The target is a LURP-one-related family protein from Chryseobacterium, or possibly one domain of it.

Target sequence: MKLLTVKRTKNSLQLIDENKFLIGERLSGFFAGANERLKINDTIYKIRHSGFLYRNTEFFDSNGKLVVMIDFEKDRLFYYGQPYTEIYILKSNGWSNGSQSLYNFYNDEFVMRFDCRRSFFKSRYEIQIKEDFTNSIIILAFLQSNIKDLED

The site combines strand residues Arg76, Ile87, Ile89 and Asn104 with loop residues Lys74, Pro83, Tyr84, Phe105, Tyr106, Asn107 and Asp108. A 91-residue minibinder meets it mostly through its strands.

Starting binder: MKAYEYLDKKTKLPTLHVNIQEKGDRYNLYIVLEKGNESYEFYEKIIKKIKKKFKLREVKSERLRRFKKYNLSKEELEKILKELEKYLKEN

Predicted starting complex, target first:
């Protein structure tokens, strides 16, 4: 297991690995309804809410291709990779402030857990993740869904 | 890794999933059946035959039935997949 932490900047939340390397970031939205975006290396991913009562969150790459979709009705994350779609299950940790985990749909193996720790003035966000899981857009999409739920 | 999906007749939502994980020259087979779809009974009848014939292990949960078999040779895997396709075509 490895620990990922979030560093706040003026205009973003940066996801940092244990070696202080940047995995990616959630960019703040612009005023007047501008949406948040994800940035991984030089690639910007756009976020759209869709479905019944806007319960689905969709992540698009710079070419407009849907790469991740989170279905909050079925508690599933879809990654539209090649040659096939990967499916993951979102599970609430049951007790605590926005804690949630991601599991492999097919074999039910644990992938990662999001935790929010509150202190005097700010929330601290952490992800515990399997060491061999390196798909950055899945990690950031999972982070975004959990942070968005807490901010609203 | 290879993944196949079989859809609900009415809603077109995936109801049966087949996932193949390669480990060297061996394979792990995972089959996931989703509860609550209209075609559930159709796929469930087929998967029960496959489970019995090839002795798949089942792990149940609230929304899903998972069937698995580890450490298959390529020949063993192909036999299971051929039989599954045969049953799907017959109905």
């Amino acid at each position: 297991m490895k620990l990922l932490t979030v560093k706040r900047t003026k205009n973003s939340l940066q996801l940092i690995d244990e070696n202080k390397f940047l995995i990616g970031e959630r960019l703040s939205g612009f005023f007047a309804g501008a949406n948040e975006r994800l940035k991984i290396n030089d690639t910007i991913y756009k976020i759209r809410h869709s479905g019944f009562l806007y319960r689905n969150t969709e992540f698009f790459d710079s070419n407009g291709k849907l790469v991740v979709m989170i279905d909050f009705e079925k508690d599933r994350l879809f990654y539209y990779g090649q040659p096939y779609t990967e499916i993951y299950i979102l599970k609430s940790n049951g007790w605590s402030n926005g804690s949630q985990s991601l599991y492999n749909f097919y074999n039910d193996e644990f992938v990662m857990r999001f935790d929010c720790r509150r202190s005097f003035f700010k929330s601290r966000y952490e992800i515990q993740i399997k060491e061999d899981f390196t798909n950055s857009i899945i990690i950031l999409a999972f982070l975004q869904s959990n942070i968005k739920d807490l901010e609203d | 890794m290879k993944a196949y999906e079989y859809l609900d007749k009415k809603t077109k939502l995936p109801t049966l999933h087949v996932n193949i994980q390669e480990k060297g020259d061996r394979y792990n087979l995972y089959i996931v059946l989703e509860k609550g779809n209209e075609s559930y009974e159709f796929y469930e009848k087929i998967i029960k035959k496959i489970k019995k014939k090839f002795k798949l292990r089942e792990v149940k949960s609230e929304r899903l039935r998972r069937f698995k078999k580890y450490n298959l040779s390529k020949e063993e895997l192909e036999k299971i997949l051929k039989e599954l396709e045969k049953y799907l075509k017959e109905n």

All structures and outcomes here are computed, and none is a measurement. Each design mutates the current lead, meaning the best binder so far, and is compared with it.

## Design 1: alanine 3 to phenylalanine

Against the starting binder, alanine 3 to phenylalanine is predicted to bind far worse. Ala3, on the binder's first strand, rests against target Tyr84, while the mutant has no reliable docked structure. A methyl group may fit where a phenyl ring cannot.

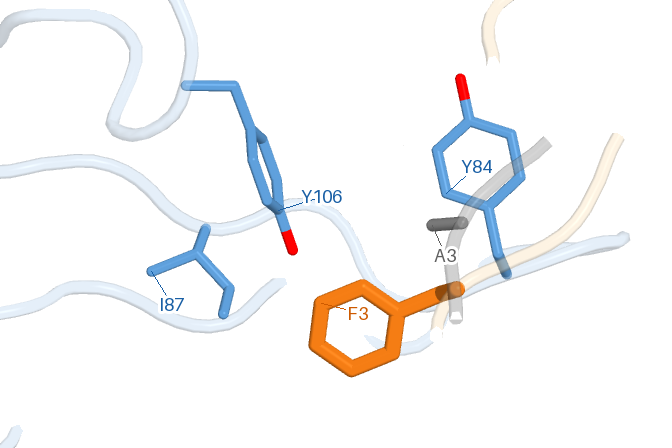
Alanine 3 to phenylalanine near target Tyr84, Ile87 and Tyr106, with the old side chain gray, the new one orange and target residues blue. Here and below, any dashes link polar atoms that lie close in one sampled model; the text follows the consensus of the predictions, so the two can differ.

## Design 2: methionine 1 to asparagine, arginine 63 to lysine

Together, these loop mutations probably make a better binder, by prediction. Asn1 lies against target Tyr84 just as Met1 does. Binder Arg63 only grazes target Glu73 and Lys74, and Lys63 makes no lasting contact. The contacts don't explain the gain, and neither mutation can be credited alone. Both enter the current lead.

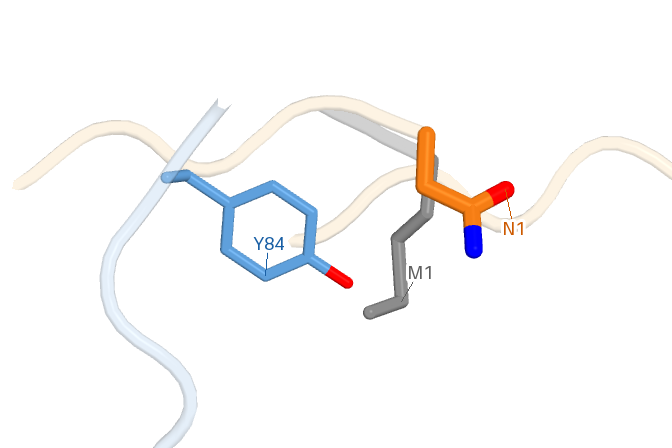
Methionine 1 to asparagine beside target Tyr84.

## Design 3: arginine 66 to leucine

With arginine 66 to leucine, the binder's predicted hold loosens greatly. Arg66, on the fifth strand, hydrogen-bonds to the backbone of target Phe105 and Tyr106 and lies against Asp108, forming a salt bridge. The mutant cannot be placed with confidence, probably because leucine offers neither the charge nor the side-chain donors this loop accepts.

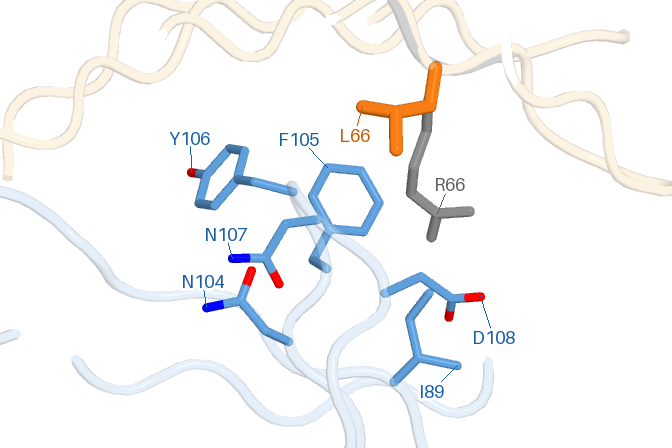
Arginine 66 to leucine, overlaid on the earlier pose, near target Phe105, Tyr106 and Asp108.

## Design 4: leucine 64 to histidine

The modelled interface after leucine 64 to histidine is plausibly much less stable. Leu64, also on the fifth strand, presses against target Phe105, and the histidine version finds no convincing binding mode. A polar, rigid ring is likely a poor substitute in this greasy contact.

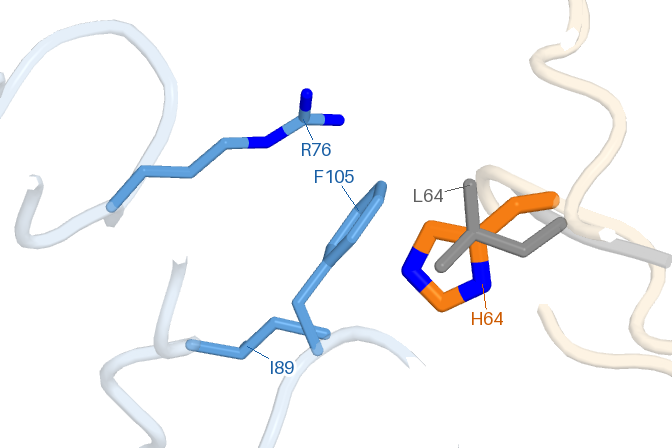
Leucine 64 to histidine near target Arg76, Ile89 and Phe105.

## Design 5: glutamate 34 to arginine

Set against the current lead, glutamate 34 to arginine is predicted to bind far worse. Glu34, on the third strand, forms a salt bridge with target Arg76. The mutant has no dependable pose, as one might expect when an attractive pair becomes two positive charges.

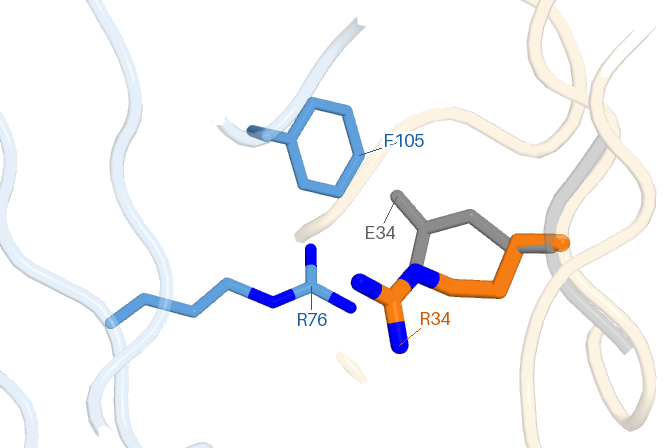
Glutamate 34 to arginine, overlaid on the earlier pose, near target Arg76 and Phe105.

## Design 6: glutamate 5 to leucine

Glutamate 5 to leucine probably gives a much worse binder, going by the prediction. Glu5, on the first strand, only brushes target Ile87, so leucine looks like a natural hydrophobic partner. Yet the mutant does not dock convincingly, and that faint original contact doesn't explain why.

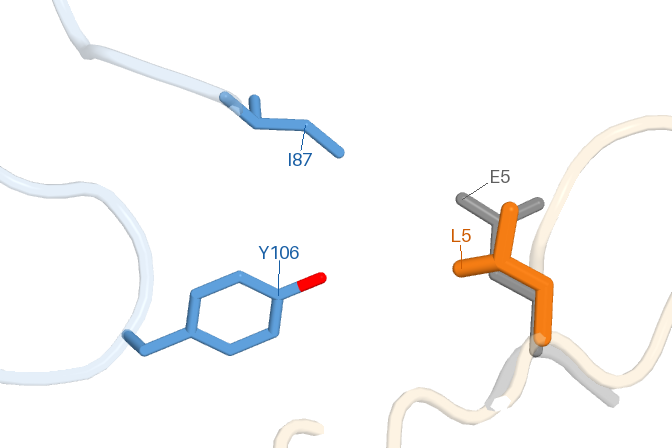
Glutamate 5 to leucine near target Ile87 and Tyr106.

## Design 7: leucine 64 to isoleucine

With leucine 64 to isoleucine, the computed hold loosens. Leucine sits firmly on target Phe105, whereas isoleucine merely skims Arg76, Ile89 and Phe105. Isoleucine branches closer to the backbone, which may fit less well in these surroundings despite its identical size.

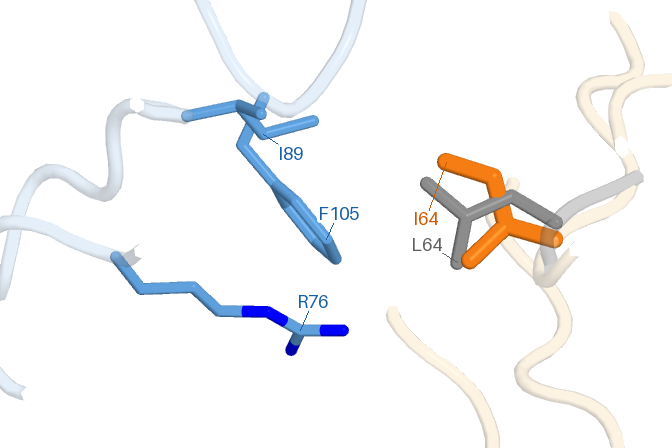
Leucine 64 to isoleucine near target Arg76, Ile89 and Phe105.

## Design 8: glutamate 34 to glutamine

After glutamate 34 to glutamine, the predicted interface is plausibly far less stable. Glutamine keeps roughly the same shape but cannot form the salt bridge to target Arg76, and no trustworthy complex emerges. Taken with the arginine result, this suggests that the negative charge itself matters.

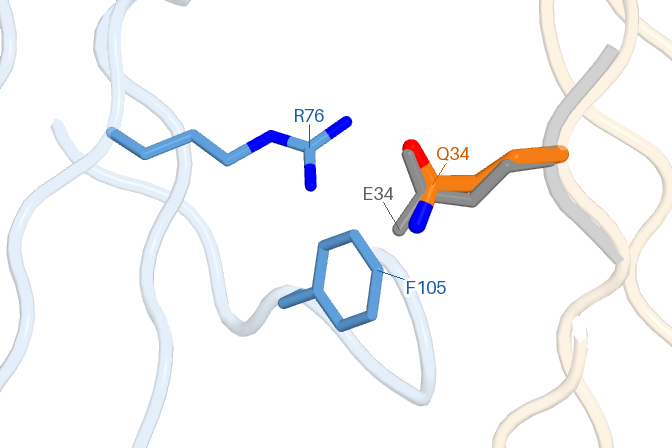
Glutamate 34 to glutamine, overlaid on the earlier pose, near target Arg76 and Phe105.

## Design 9: tyrosine 30 to phenylalanine

Compared with the current lead, tyrosine 30 to phenylalanine is predicted to bind better. Either ring, on the binder's third strand, lies against target Tyr106 and Asn107, so the contacts alone don't explain the difference. Perhaps the hydroxyl is costly to shield from water without a partner. Phe30 is carried forward.

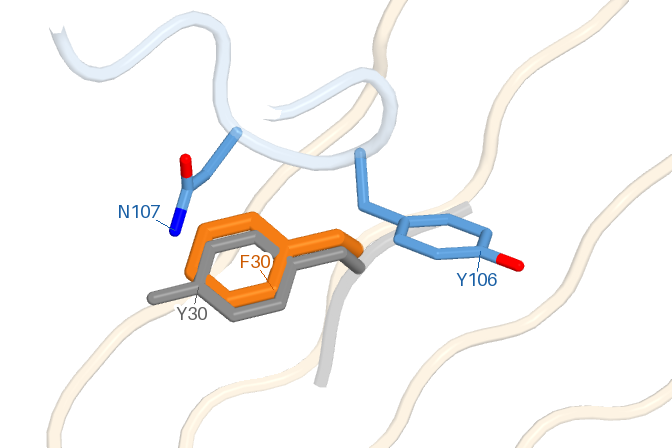
Tyrosine 30 to phenylalanine near target Tyr106 and Asn107.

## Design 10: asparagine 19 to glutamine, leucine 64 to isoleucine

This pair is modelled as probably a worse binder. Asn19, on the second strand, touches target Tyr106. The longer Gln19 keeps that contact and adds a hydrogen bond to Tyr84, while Ile64 again trades solid contact with Phe105 for glancing ones. Isoleucine may be the cause, given design 7, but glutamine's own effect is not isolated.

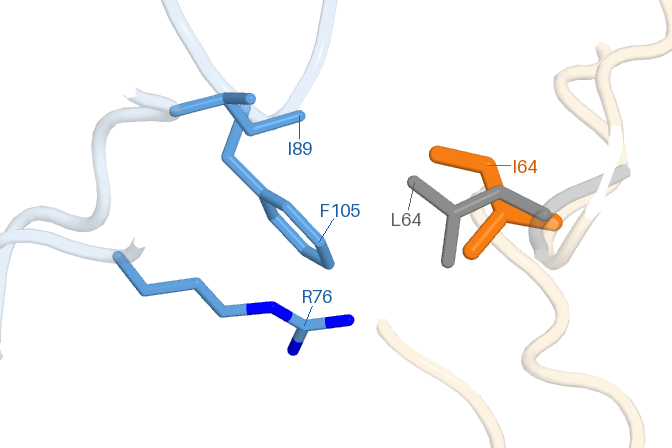
Leucine 64 to isoleucine, one of the paired mutations, near target Arg76, Ile89 and Phe105.

## Design 11: asparagine 19 to tyrosine

With asparagine 19 to tyrosine, the predicted hold tightens. Where asparagine reaches target Tyr106 alone, Tyr19 lies against both Tyr84 and Tyr106. Binder Ala3 also picks up Tyr106, while Phe30 loses it. A broad aromatic side chain plausibly joins the target's tyrosines into one packed patch. Tyr19 joins the current lead.

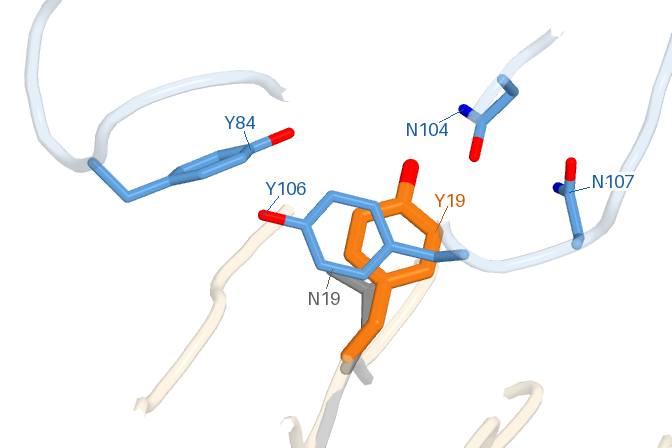
Asparagine 19 to tyrosine near target Tyr84, Asn104, Tyr106 and Asn107.

## Design 12: leucine 64 to isoleucine

In this background, the modelled interface after leucine 64 to isoleucine is plausibly as stable as before. Ile64 now sits against target Phe105 as leucine does. Tyr19 may settle the binder in a way that accommodates the different branching, so a mutation's cost can depend on the rest of the interface. The current lead keeps Leu64.

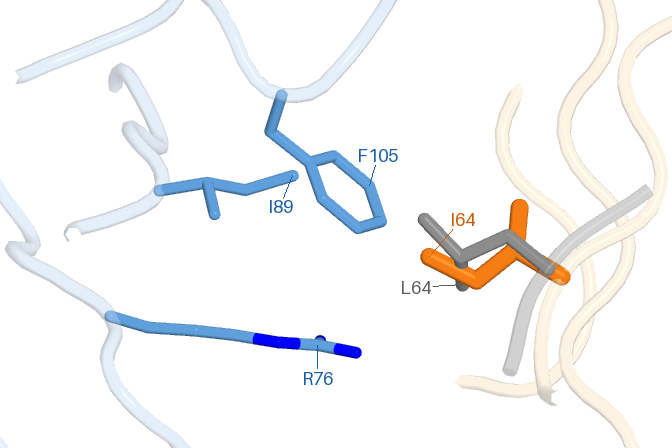
Leucine 64 to isoleucine near target Arg76, Ile89 and Phe105.

## Design 13: leucine 7 to proline, lysine 74 to glutamate

Weighed against the current lead, this pair is predicted to bind about equally well. Binder position 7 is on the first strand and binder position 74 on the second helix, and neither has a stable target contact before or after. That may be why such drastic swaps pass unnoticed, although proline often disturbs strands. Neither is kept.

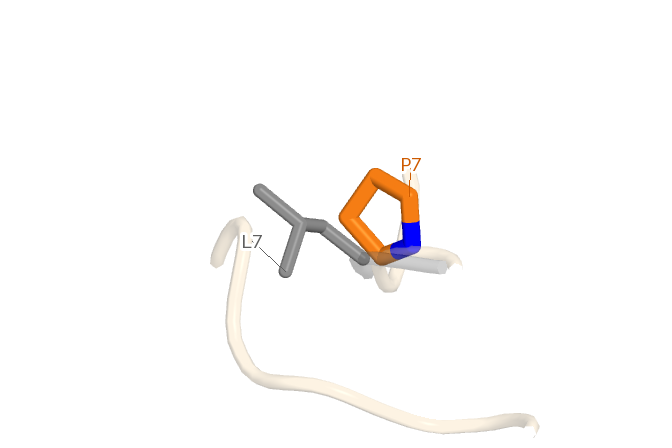
Leucine 7 to proline, with no target residue close enough to draw.

## Design 14: tyrosine 19 to glutamine, phenylalanine 54 to tyrosine

The prediction for this pair is probably a much worse binder. Gln19 still touches target Tyr106, but replaces ring packing against Tyr84 with a hydrogen bond, and binder Ala3 loses Tyr106. Position 54, on the first helix, makes no consistent target contact with either ring. Losing Tyr19 is the likelier cause, though the mutations are not separated.

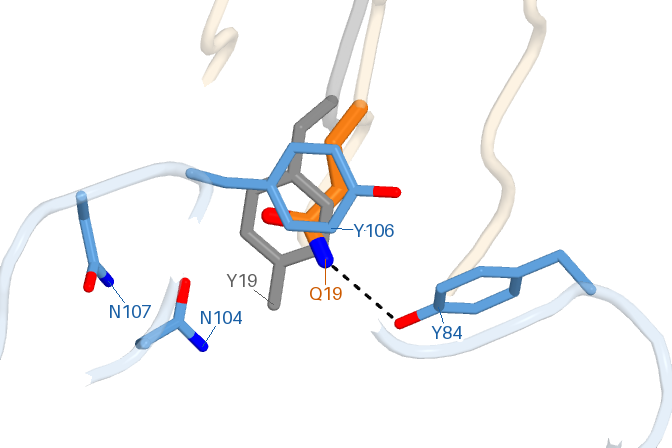
Tyrosine 19 to glutamine near target Tyr84, Asn104, Tyr106 and Asn107.

## Design 15: valine 32 to phenylalanine

With valine 32 to phenylalanine, the computed hold loosens sharply. Val32, on the third strand, nestles against target Phe105 and Tyr106, and the mutant has no credible docked arrangement. As at position 3, a large ring probably crowds a spot that a small side chain already fills.

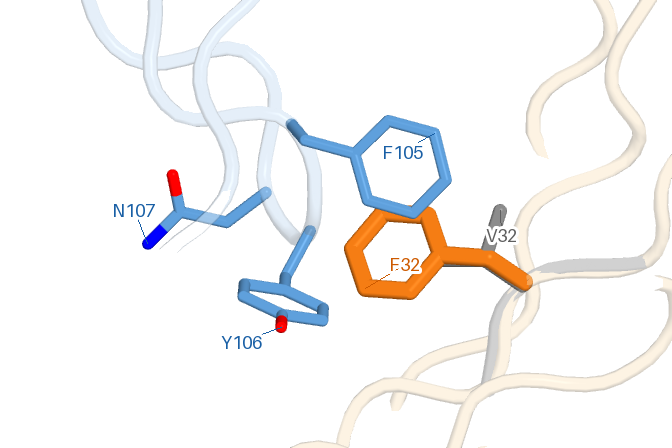
Valine 32 to phenylalanine, overlaid on the earlier pose, near target Phe105, Tyr106 and Asn107.

## Design 16: tyrosine 19 to glutamine, asparagine 37 to threonine

After these mutations, the predicted interface is plausibly much less stable. Gln19 again hydrogen-bonds to target Tyr84 and touches Tyr106, but binder Ala3 and His17 both lose Tyr106. Loop position 37 has no persistent target contact either way. A similar loss with a different companion mutation strengthens the inference that this hydrogen bond cannot replace the aromatic ring.

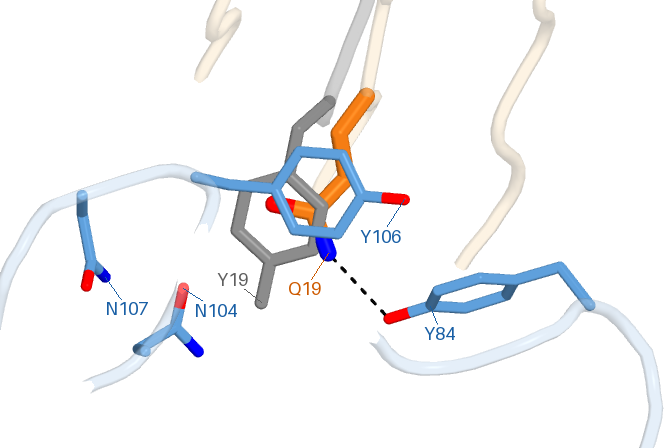
Tyrosine 19 to glutamine near target Tyr84, Asn104, Tyr106 and Asn107.

## Design 17: glutamate 83 to aspartate

Next to the current lead, glutamate 83 to aspartate is predicted to bind about the same. This residue on the binder's second helix keeps its charge and engages the target in neither form, which likely explains the indifference. Glu83 stays.

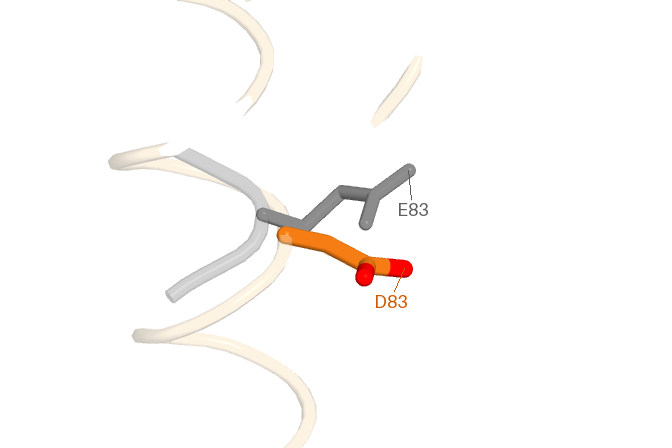
Glutamate 83 to aspartate, with no target residue near enough to show.

## The resulting binder

The best overall is design 11, which carries methionine 1 to asparagine, asparagine 19 to tyrosine, tyrosine 30 to phenylalanine and arginine 63 to lysine. Its interface is modelled with confidence, and it is predicted to bind far better than the start.

Final binder: NKAYEYLDKKTKLPTLHVYIQEKGDRYNLFIVLEKGNESYEFYEKIIKKIKKKFKLREVKSEKLRRFKKYNLSKEELEKILKELEKYLKEN

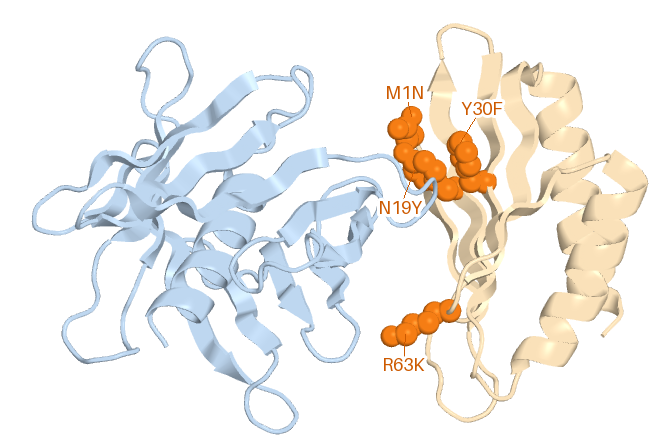
The whole final complex, with the target pale blue, the binder pale orange and side chains that differ from the start as orange spheres.

## What this target wants

The predictions favor close packing around target Tyr84, Phe105 and Tyr106, supported by complementary charges. On the binder, that means tyrosine at 19 to span Tyr84 and Tyr106, small side chains such as Ala3 and Val32 against the target's rings, and phenylalanine at 30 beside Asn107. Leucine suits position 64 against Phe105, with isoleucine matching it only once Tyr19 is present. His17 also lies against Phe105 and Tyr106, though no alternative is tested. For the charges, the models favor Glu34 opposite target Arg76, and Arg66 to pair with Asp108 and hydrogen-bond to the Phe105 backbone.

The predictions argue against bulky rings at binder positions 3 and 32, histidine at 64, removing the charge at 34 or 66, reversing it at 34, and probably trading Tyr19 for glutamine. They also disfavor leucine in place of Glu5, so even a residue with only a faint contact is not necessarily free to change.